# Tuning a nanobody against a bacterial CdiI domain protein

The target was a bacterial protein containing a CdiI immunity protein domain. Its binding site was mostly helical, with adjoining loops, and mixed acidic residues, asparagines and aromatic side chains.

Target sequence: MTRDETVIGECLRTAVEGPFFPDGELHTLLGLFREELAAVLEAWPTFHDVETQRDAVNGTLNNLLNHPHAEWASWPRYISAAPEEVAAVYERWWSANARAD

Starting nanobody (VHH): DVQLVESGGGLVQAGGSLRLSCAASGFSLSRSWIYWGRQAPGKGREWVSDIRRGNDKRYYASSVKGRFTISRDNAKNTLYLQMNNLKPEDTALYYCVKKSYYFRGIEQVWGQGTQVTVSS

Backbone model:
Amino acid sequence: MTRDETVIGECLRTAVEGPFFPDGELHTLLGLFREELAAVLEAWPTFHDVETQRDAVNGTLNNLLNHPHAEWASWPRYISAAPEEVAAVYERWWSANARAD
Amino acid sequence: DVQLVESGGGLVQAGGSLRLSCAASGFSLSRSWIYWGRQAPGKGREWVSDIRRGNDKRYYASSVKGRFTISRDNAKNTLYLQMNNLKPEDTALYYCVKKSYYFRGIEQVWGQGTQVTVSS
């Protein structure tokens, strides 16, 4: 896997297992259920449903960076890349993958 | 402009039914993340139901499962919520929310909502 793919994989795992998206918020933040996000993580960087993978990556990276969670102090315990590196990874991913609705 | 307009609320006795509509304009409902939410007086906002874009699978909060049915009419670009066997605890302002992601942010568009009041 590329470095970018490795970083995204950490973010996906953090979304599934970490404190950033509690069960009461995860669905309204990501549009997916936790088990769906976990399936995308397990197959990462591939997945048979490209639209679900795109939603999982987009929602995870955007909400980790932009949603006002109270978990910034926890970040290094879960994600080895600093928030600035994750933002750069997201920008590259967005340019290559995301589409406007 | 993106716009959401809810209708169909009203006063109903417990055990009664109402059908809510959320008319969307300025975007395609079938390709968008949009959901029904509600807010009871003095309480926080609660997600109620949505339909998965793509496969049309329907999801419900546990408090409404079996009583509420969501549907979508793509030709009319309208989302519906059929509410049966209404209870006083269903009293709330019901609204639609469209959520969109931009590279550096999240945008939410809210309807004004439609009031549902269930008397005992």

Numbering is sequential along each chain and follows no antibody scheme. All structures and binding effects described here came from computation, and none was measured in an experiment.

## 1. K98R

Binder Lys98, at the base of CDR3, had no stable contact with the target. The K98R variant showed no predicted change in affinity. The arginine only grazed target Asp101, apparently too lightly to matter, and the lysine was kept.

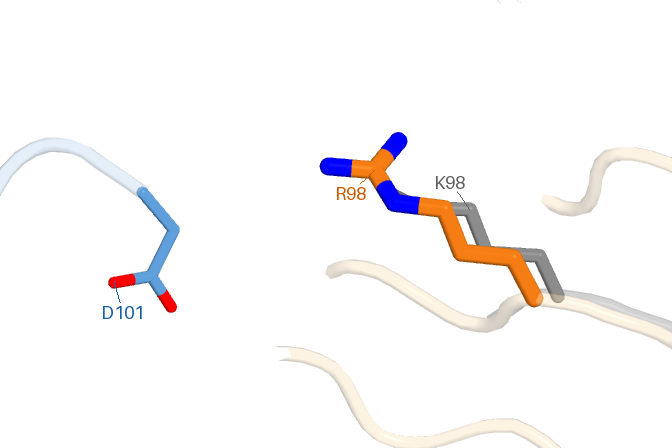
K98R near target Asp101, with the old side chain in gray, the new one in orange and the target in blue. In every panel, a dashed line is a polar contact in that particular model; the text goes by what most predictions agree on, which may be fewer bonds.

## 2. S100N

Ser100 in the binder's CDR3 also lacked a regular partner on the target. According to the prediction, S100N bound about as well as the best design so far, which was still the starting sequence. Asparagine found no lasting contact either, and it was not adopted.

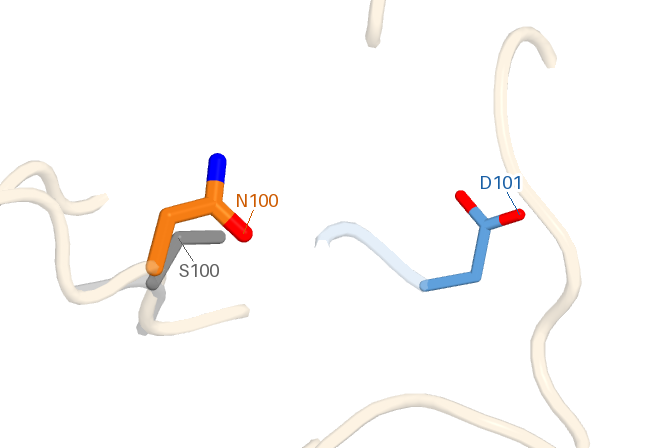
S100N, shown with target Asp101.

## 3. R52I

Binder Arg52, in CDR2, formed a salt bridge with target Glu36. Relative to the best design so far, R52I was predicted to bind far worse. The variant could not be placed reliably on the target and was dropped. A short, branched hydrocarbon cannot pair with a carboxylate, so losing the salt bridge was the likely cause.

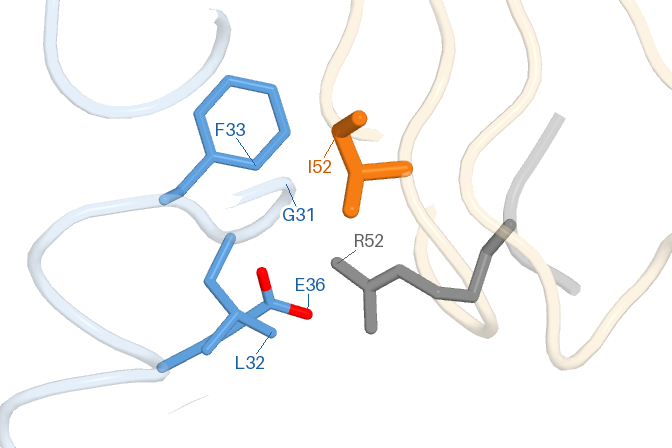
R52I, shown with target Gly31, Leu32, Phe33 and Glu36.

## 4. R104F

Arg104 in the binder's CDR3 only brushed target Asn66 and Glu91. R104F left the computed affinity essentially unchanged. Phenylalanine still skimmed Asn66, while binder Arg52 gained a hydrogen bond to the backbone of target Gly31. One weakly engaged side chain seemed to have replaced another, and the mutation was set aside.

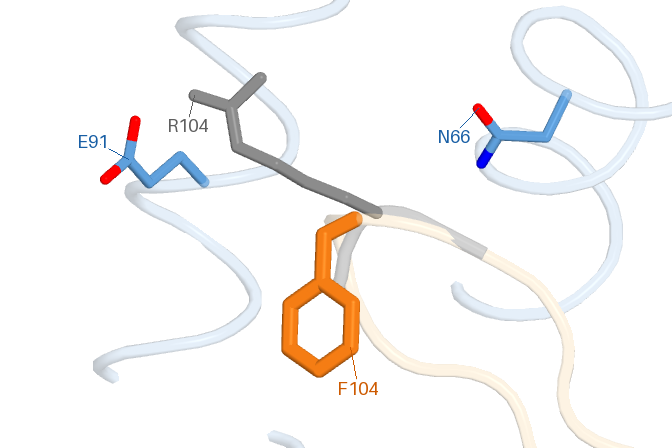
R104F, shown with target Asn66 and Glu91.

## 5. R52H+Y59L

This trial changed two binder CDR2 residues: Arg52, which paired with target Glu36, and Tyr59, which rested against target Phe33. The prediction had R52H+Y59L binding far worse than the best design so far. No dependable binding geometry emerged, and both mutations were discarded. Histidine is shorter than arginine and mostly neutral, and leucine lacks an aromatic face, but this trial could not divide the blame.

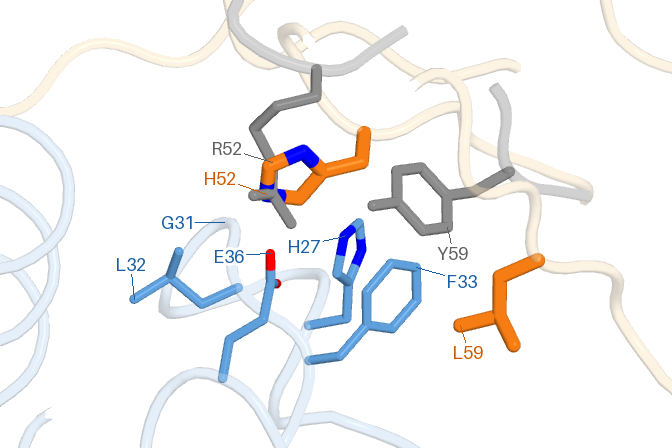
R52H+Y59L, shown with target His27, Gly31, Leu32, Phe33 and Glu36.

## 6. Y35T+R52H

Binder Tyr35, in CDR1, lightly touched target Thr28, and it was mutated together with Arg52, the partner of target Glu36. Compared with the best design so far, Y35T+R52H was expected to bind far more weakly. The modelled complex was too uncertain to read contacts from, and the pair was rejected. Beyond the lost charge, shrinking Tyr35 may have removed support for neighboring binder side chains.

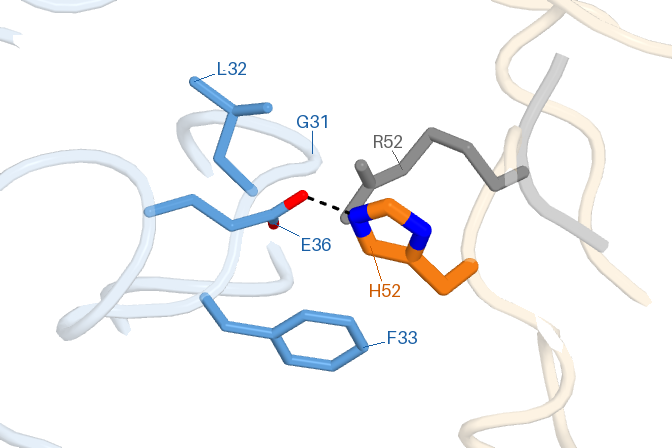
The R52H mutation of Y35T+R52H, shown with target Gly31, Leu32, Phe33 and Glu36.

## 7. Y102F

Binder Tyr102, in CDR3, hydrogen-bonded to target Asn62 through its backbone. Y102F brought no real change in predicted affinity. The backbone bond survived, suggesting that the hydroxyl was dispensable. Binder Arg52 added a hydrogen bond to the backbone of target Gly31, and binder Arg53 a salt bridge to target Asp101, without evident benefit. Tyrosine stayed.

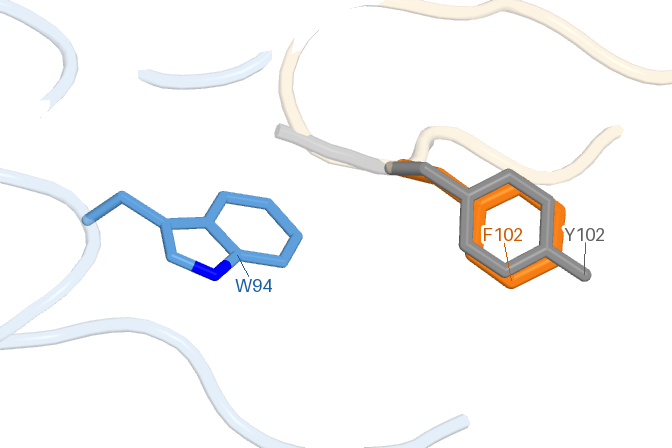
Y102F, shown with target Trp94.

## 8. G105H

Gly105, further along the binder's CDR3, also made a backbone hydrogen bond to target Asn62. By the prediction, G105H bound no differently from the best design so far. Histidine preserved that bond, and binder Ile106 settled against target His67. The loop apparently had room for a side chain here, but the mutation was not carried forward.

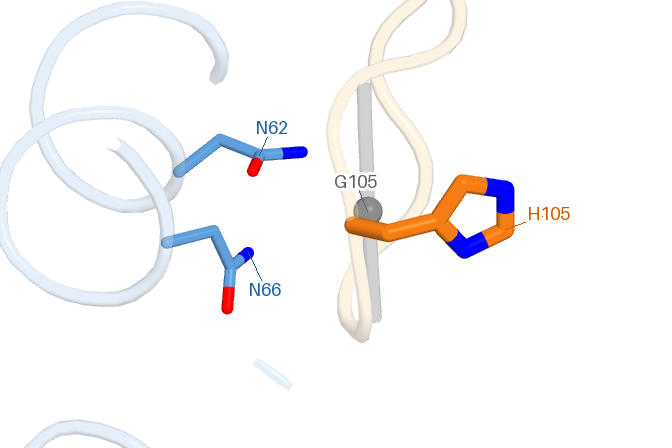
G105H, shown with target Asn62 and Asn66.

## 9. K99E

Binder Lys99, in CDR3, donated a hydrogen bond to the backbone of target Thr28. Against the best design so far, K99E was predicted to bind far worse. It gave no trustworthy arrangement of the complex and was dropped. Glutamate cannot donate to a backbone carbonyl, and its negative charge probably suited this acidic target poorly.

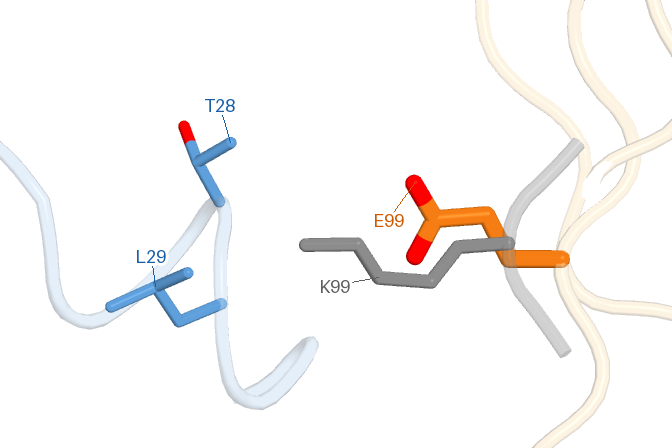
K99E, shown with target Thr28 and Leu29.

## 10. S100K

Binder Ser100, still without a steady target contact, was changed to lysine. The computed result for S100K was a loss in affinity, so serine remained. Lysine made only glancing contact with target Asp101, and binder Arg52 gained a hydrogen bond to the backbone of target Gly31. These contacts did not explain the loss.

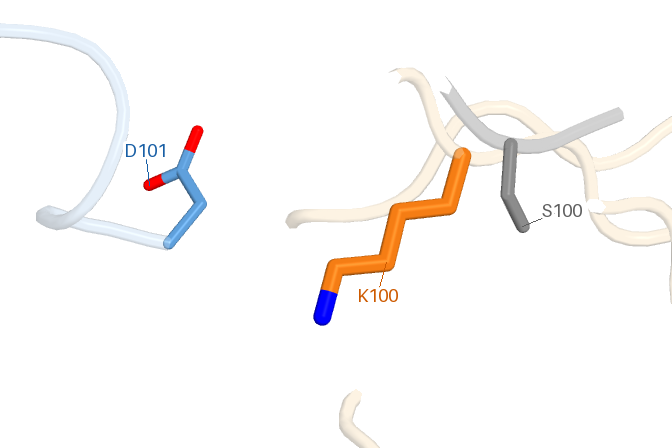
S100K, shown with target Asp101.

## 11. R52H

Here histidine replaced binder Arg52, the salt-bridge partner of target Glu36, with no accompanying mutation. According to the prediction, R52H bound worse than the best design so far. Its placement was again uncertain, and it was rejected. Like isoleucine, histidine probably lacked the reach and charge to engage Glu36. The loss was milder than in trials 5 and 6, hinting that Y59L and Y35T had added costs, although neither was tested alone.

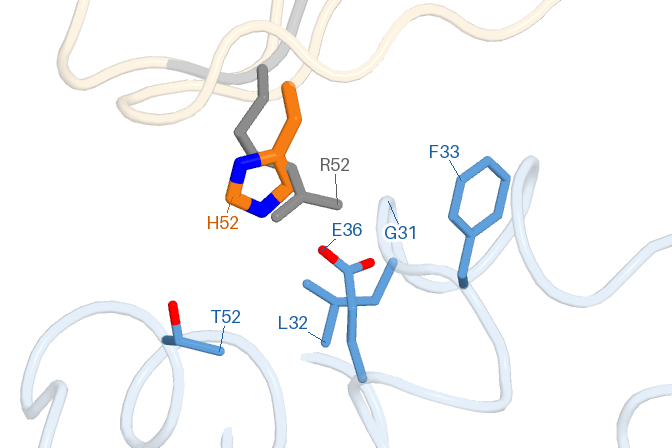
R52H, shown with target Gly31, Leu32, Phe33, Glu36 and Thr52.

## 12. Y101L

Binder Tyr101, in CDR3, lay against target Asn58, Gly59 and Asn62 and hydrogen-bonded to target Asn63 and the backbone of target Leu29. Relative to the best design so far, Y101L was predicted to bind better, and it was carried forward.

Leucine gave up those hydrogen bonds, kept the packing on Asn58 and Asn62, and bonded to Asn58 through its own backbone. Elsewhere, binder Arg52 packed against target Leu32, while target Asp101 gained a salt bridge from binder Arg53 and a hydrogen bond from binder Ser100. The smaller side chain may have let the loops seat more closely, outweighing polar contacts that carry a desolvation cost.

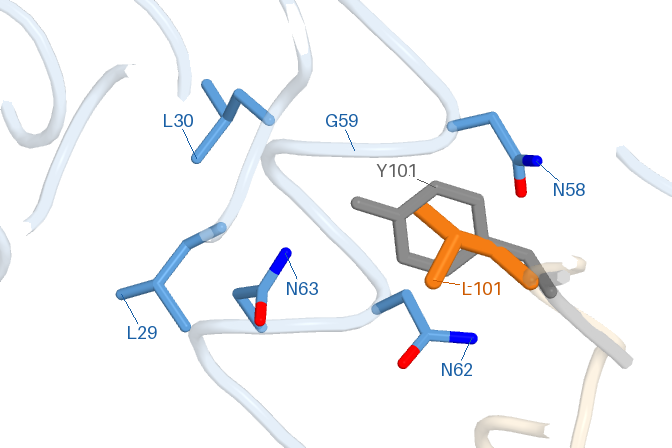
Y101L, shown with target Leu29, Leu30, Asn58, Gly59, Asn62 and Asn63.

## 13. K99R

In the Y101L design, binder Lys99 still hydrogen-bonded to the backbone of target Thr28. K99R produced a loss in modelled affinity and was not kept. Arginine lost that bond and merely brushed target Thr28, Leu29 and Asn63. Together with K99E, this suggested that positive charge alone was not enough and that lysine's compact amino group fitted the spot.

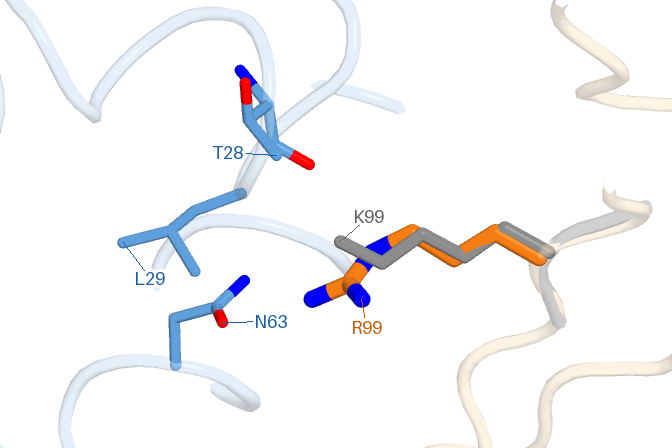
K99R, shown with target Thr28, Leu29 and Asn63.

## 14. R104W

Binder Arg104, in marginal contact with target Asn66 and Glu91, was now changed to tryptophan. The prediction had R104W binding better than the best design so far, and it joined Y101L. The indole packed against target Trp94, although binder Gly105 lost its backbone hydrogen bond to target Asn62. The larger ring system plausibly reached a surface that phenylalanine had missed, though R104F was tested before Y101L was present.

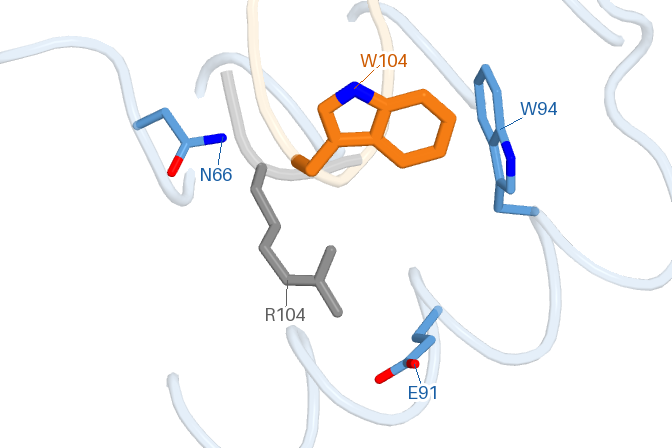
R104W, shown with target Asn66, Glu91 and Trp94.

## 15. L29V+F103L

Binder Leu29, in CDR1, had no persistent target contact, whereas binder Phe103, in CDR3, sat against target Tyr90, Glu91 and Trp94. Compared with the best design so far, L29V+F103L was expected to bind better, and both mutations were kept. Val29 still made no stable contact, and Leu103 packed against the same residues as before. Leucine may have fitted that patch more comfortably, or valine may have adjusted CDR1, but neither mutation was isolated.

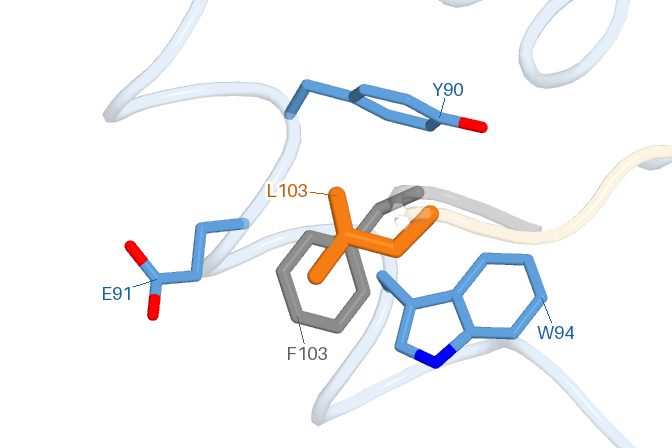
The F103L mutation of L29V+F103L, shown with target Tyr90, Glu91 and Trp94.

## 16. Y102R

By this point binder Tyr102 leaned on target Trp94 as well as making its backbone hydrogen bond to target Asn62. Y102R caused a large loss in predicted affinity and was discarded. The backbone bond held and binder Leu101 picked up packing on target Asn58, but neither Arg102 nor binder Trp104 packed against Trp94. Since phenylalanine had been tolerated earlier, the ring at 102 probably helped organize this aromatic cluster.

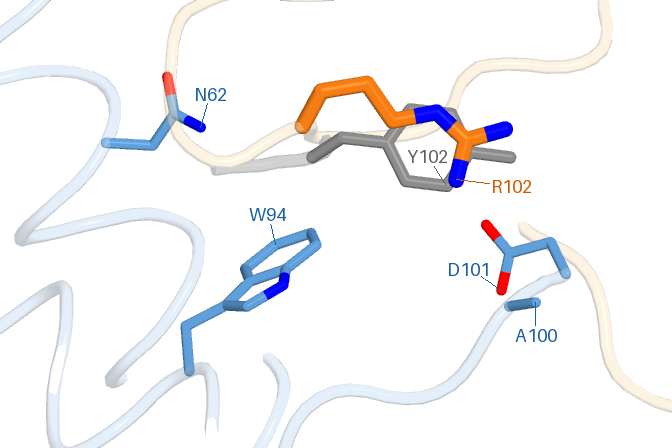
Y102R, shown with target Asn62, Trp94, Ala100 and Asp101.

## The final design and what the target wants

The best design overall was L29V+Y101L+F103L+R104W, from trial 15. It was predicted to bind far better than the start, with a confidently modelled interface.

Final sequence: DVQLVESGGGLVQAGGSLRLSCAASGFSVSRSWIYWGRQAPGKGREWVSDIRRGNDKRYYASSVKGRFTISRDNAKNTLYLQMNNLKPEDTALYYCVKKSLYLWGIEQVWGQGTQVTVSS

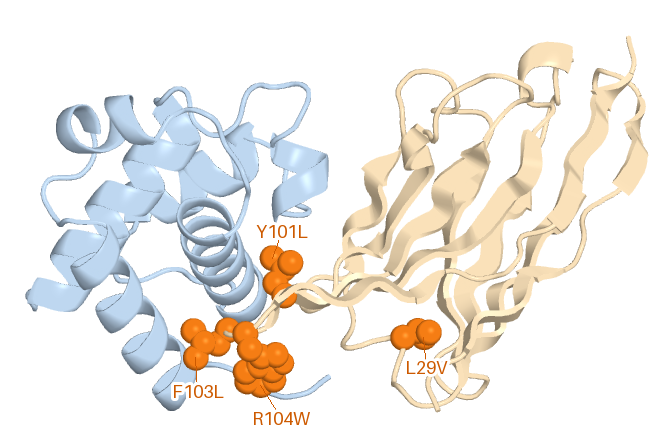
The whole final complex, with the target in pale blue, the binder in pale orange and side chains that differ from the start as orange spheres.

The predictions favored well-placed positive side chains on the binder: arginine at 52 for target Glu36, and lysine at 99 for the backbone of target Thr28. In the final model, binder Arg53 also paired with target Asp55 and Asp101, and binder Lys98 and Ser100 engaged that same Asp101. Binder Trp33, Trp47 and Tyr59 covered target His27, Leu30, Gly31 and Phe33 between them.

Along CDR3, the predictions favored a hydrophobic run: leucine at 101 against target Asn62, an aromatic ring at 102 and tryptophan at 104 against target Trp94, and a nonpolar residue at 103 on target Tyr90, Glu91 and Trp94. The loop's backbone supplied the hydrogen bonds to target Asn58 and Asn62.

The binder changes to avoid, by the same predictions, were a shorter, uncharged residue at 52, glutamate or even arginine at 99, lysine at 100 and arginine at 102. Acidic as this target was, positive charge appeared to help only where it met a partner with suitable geometry.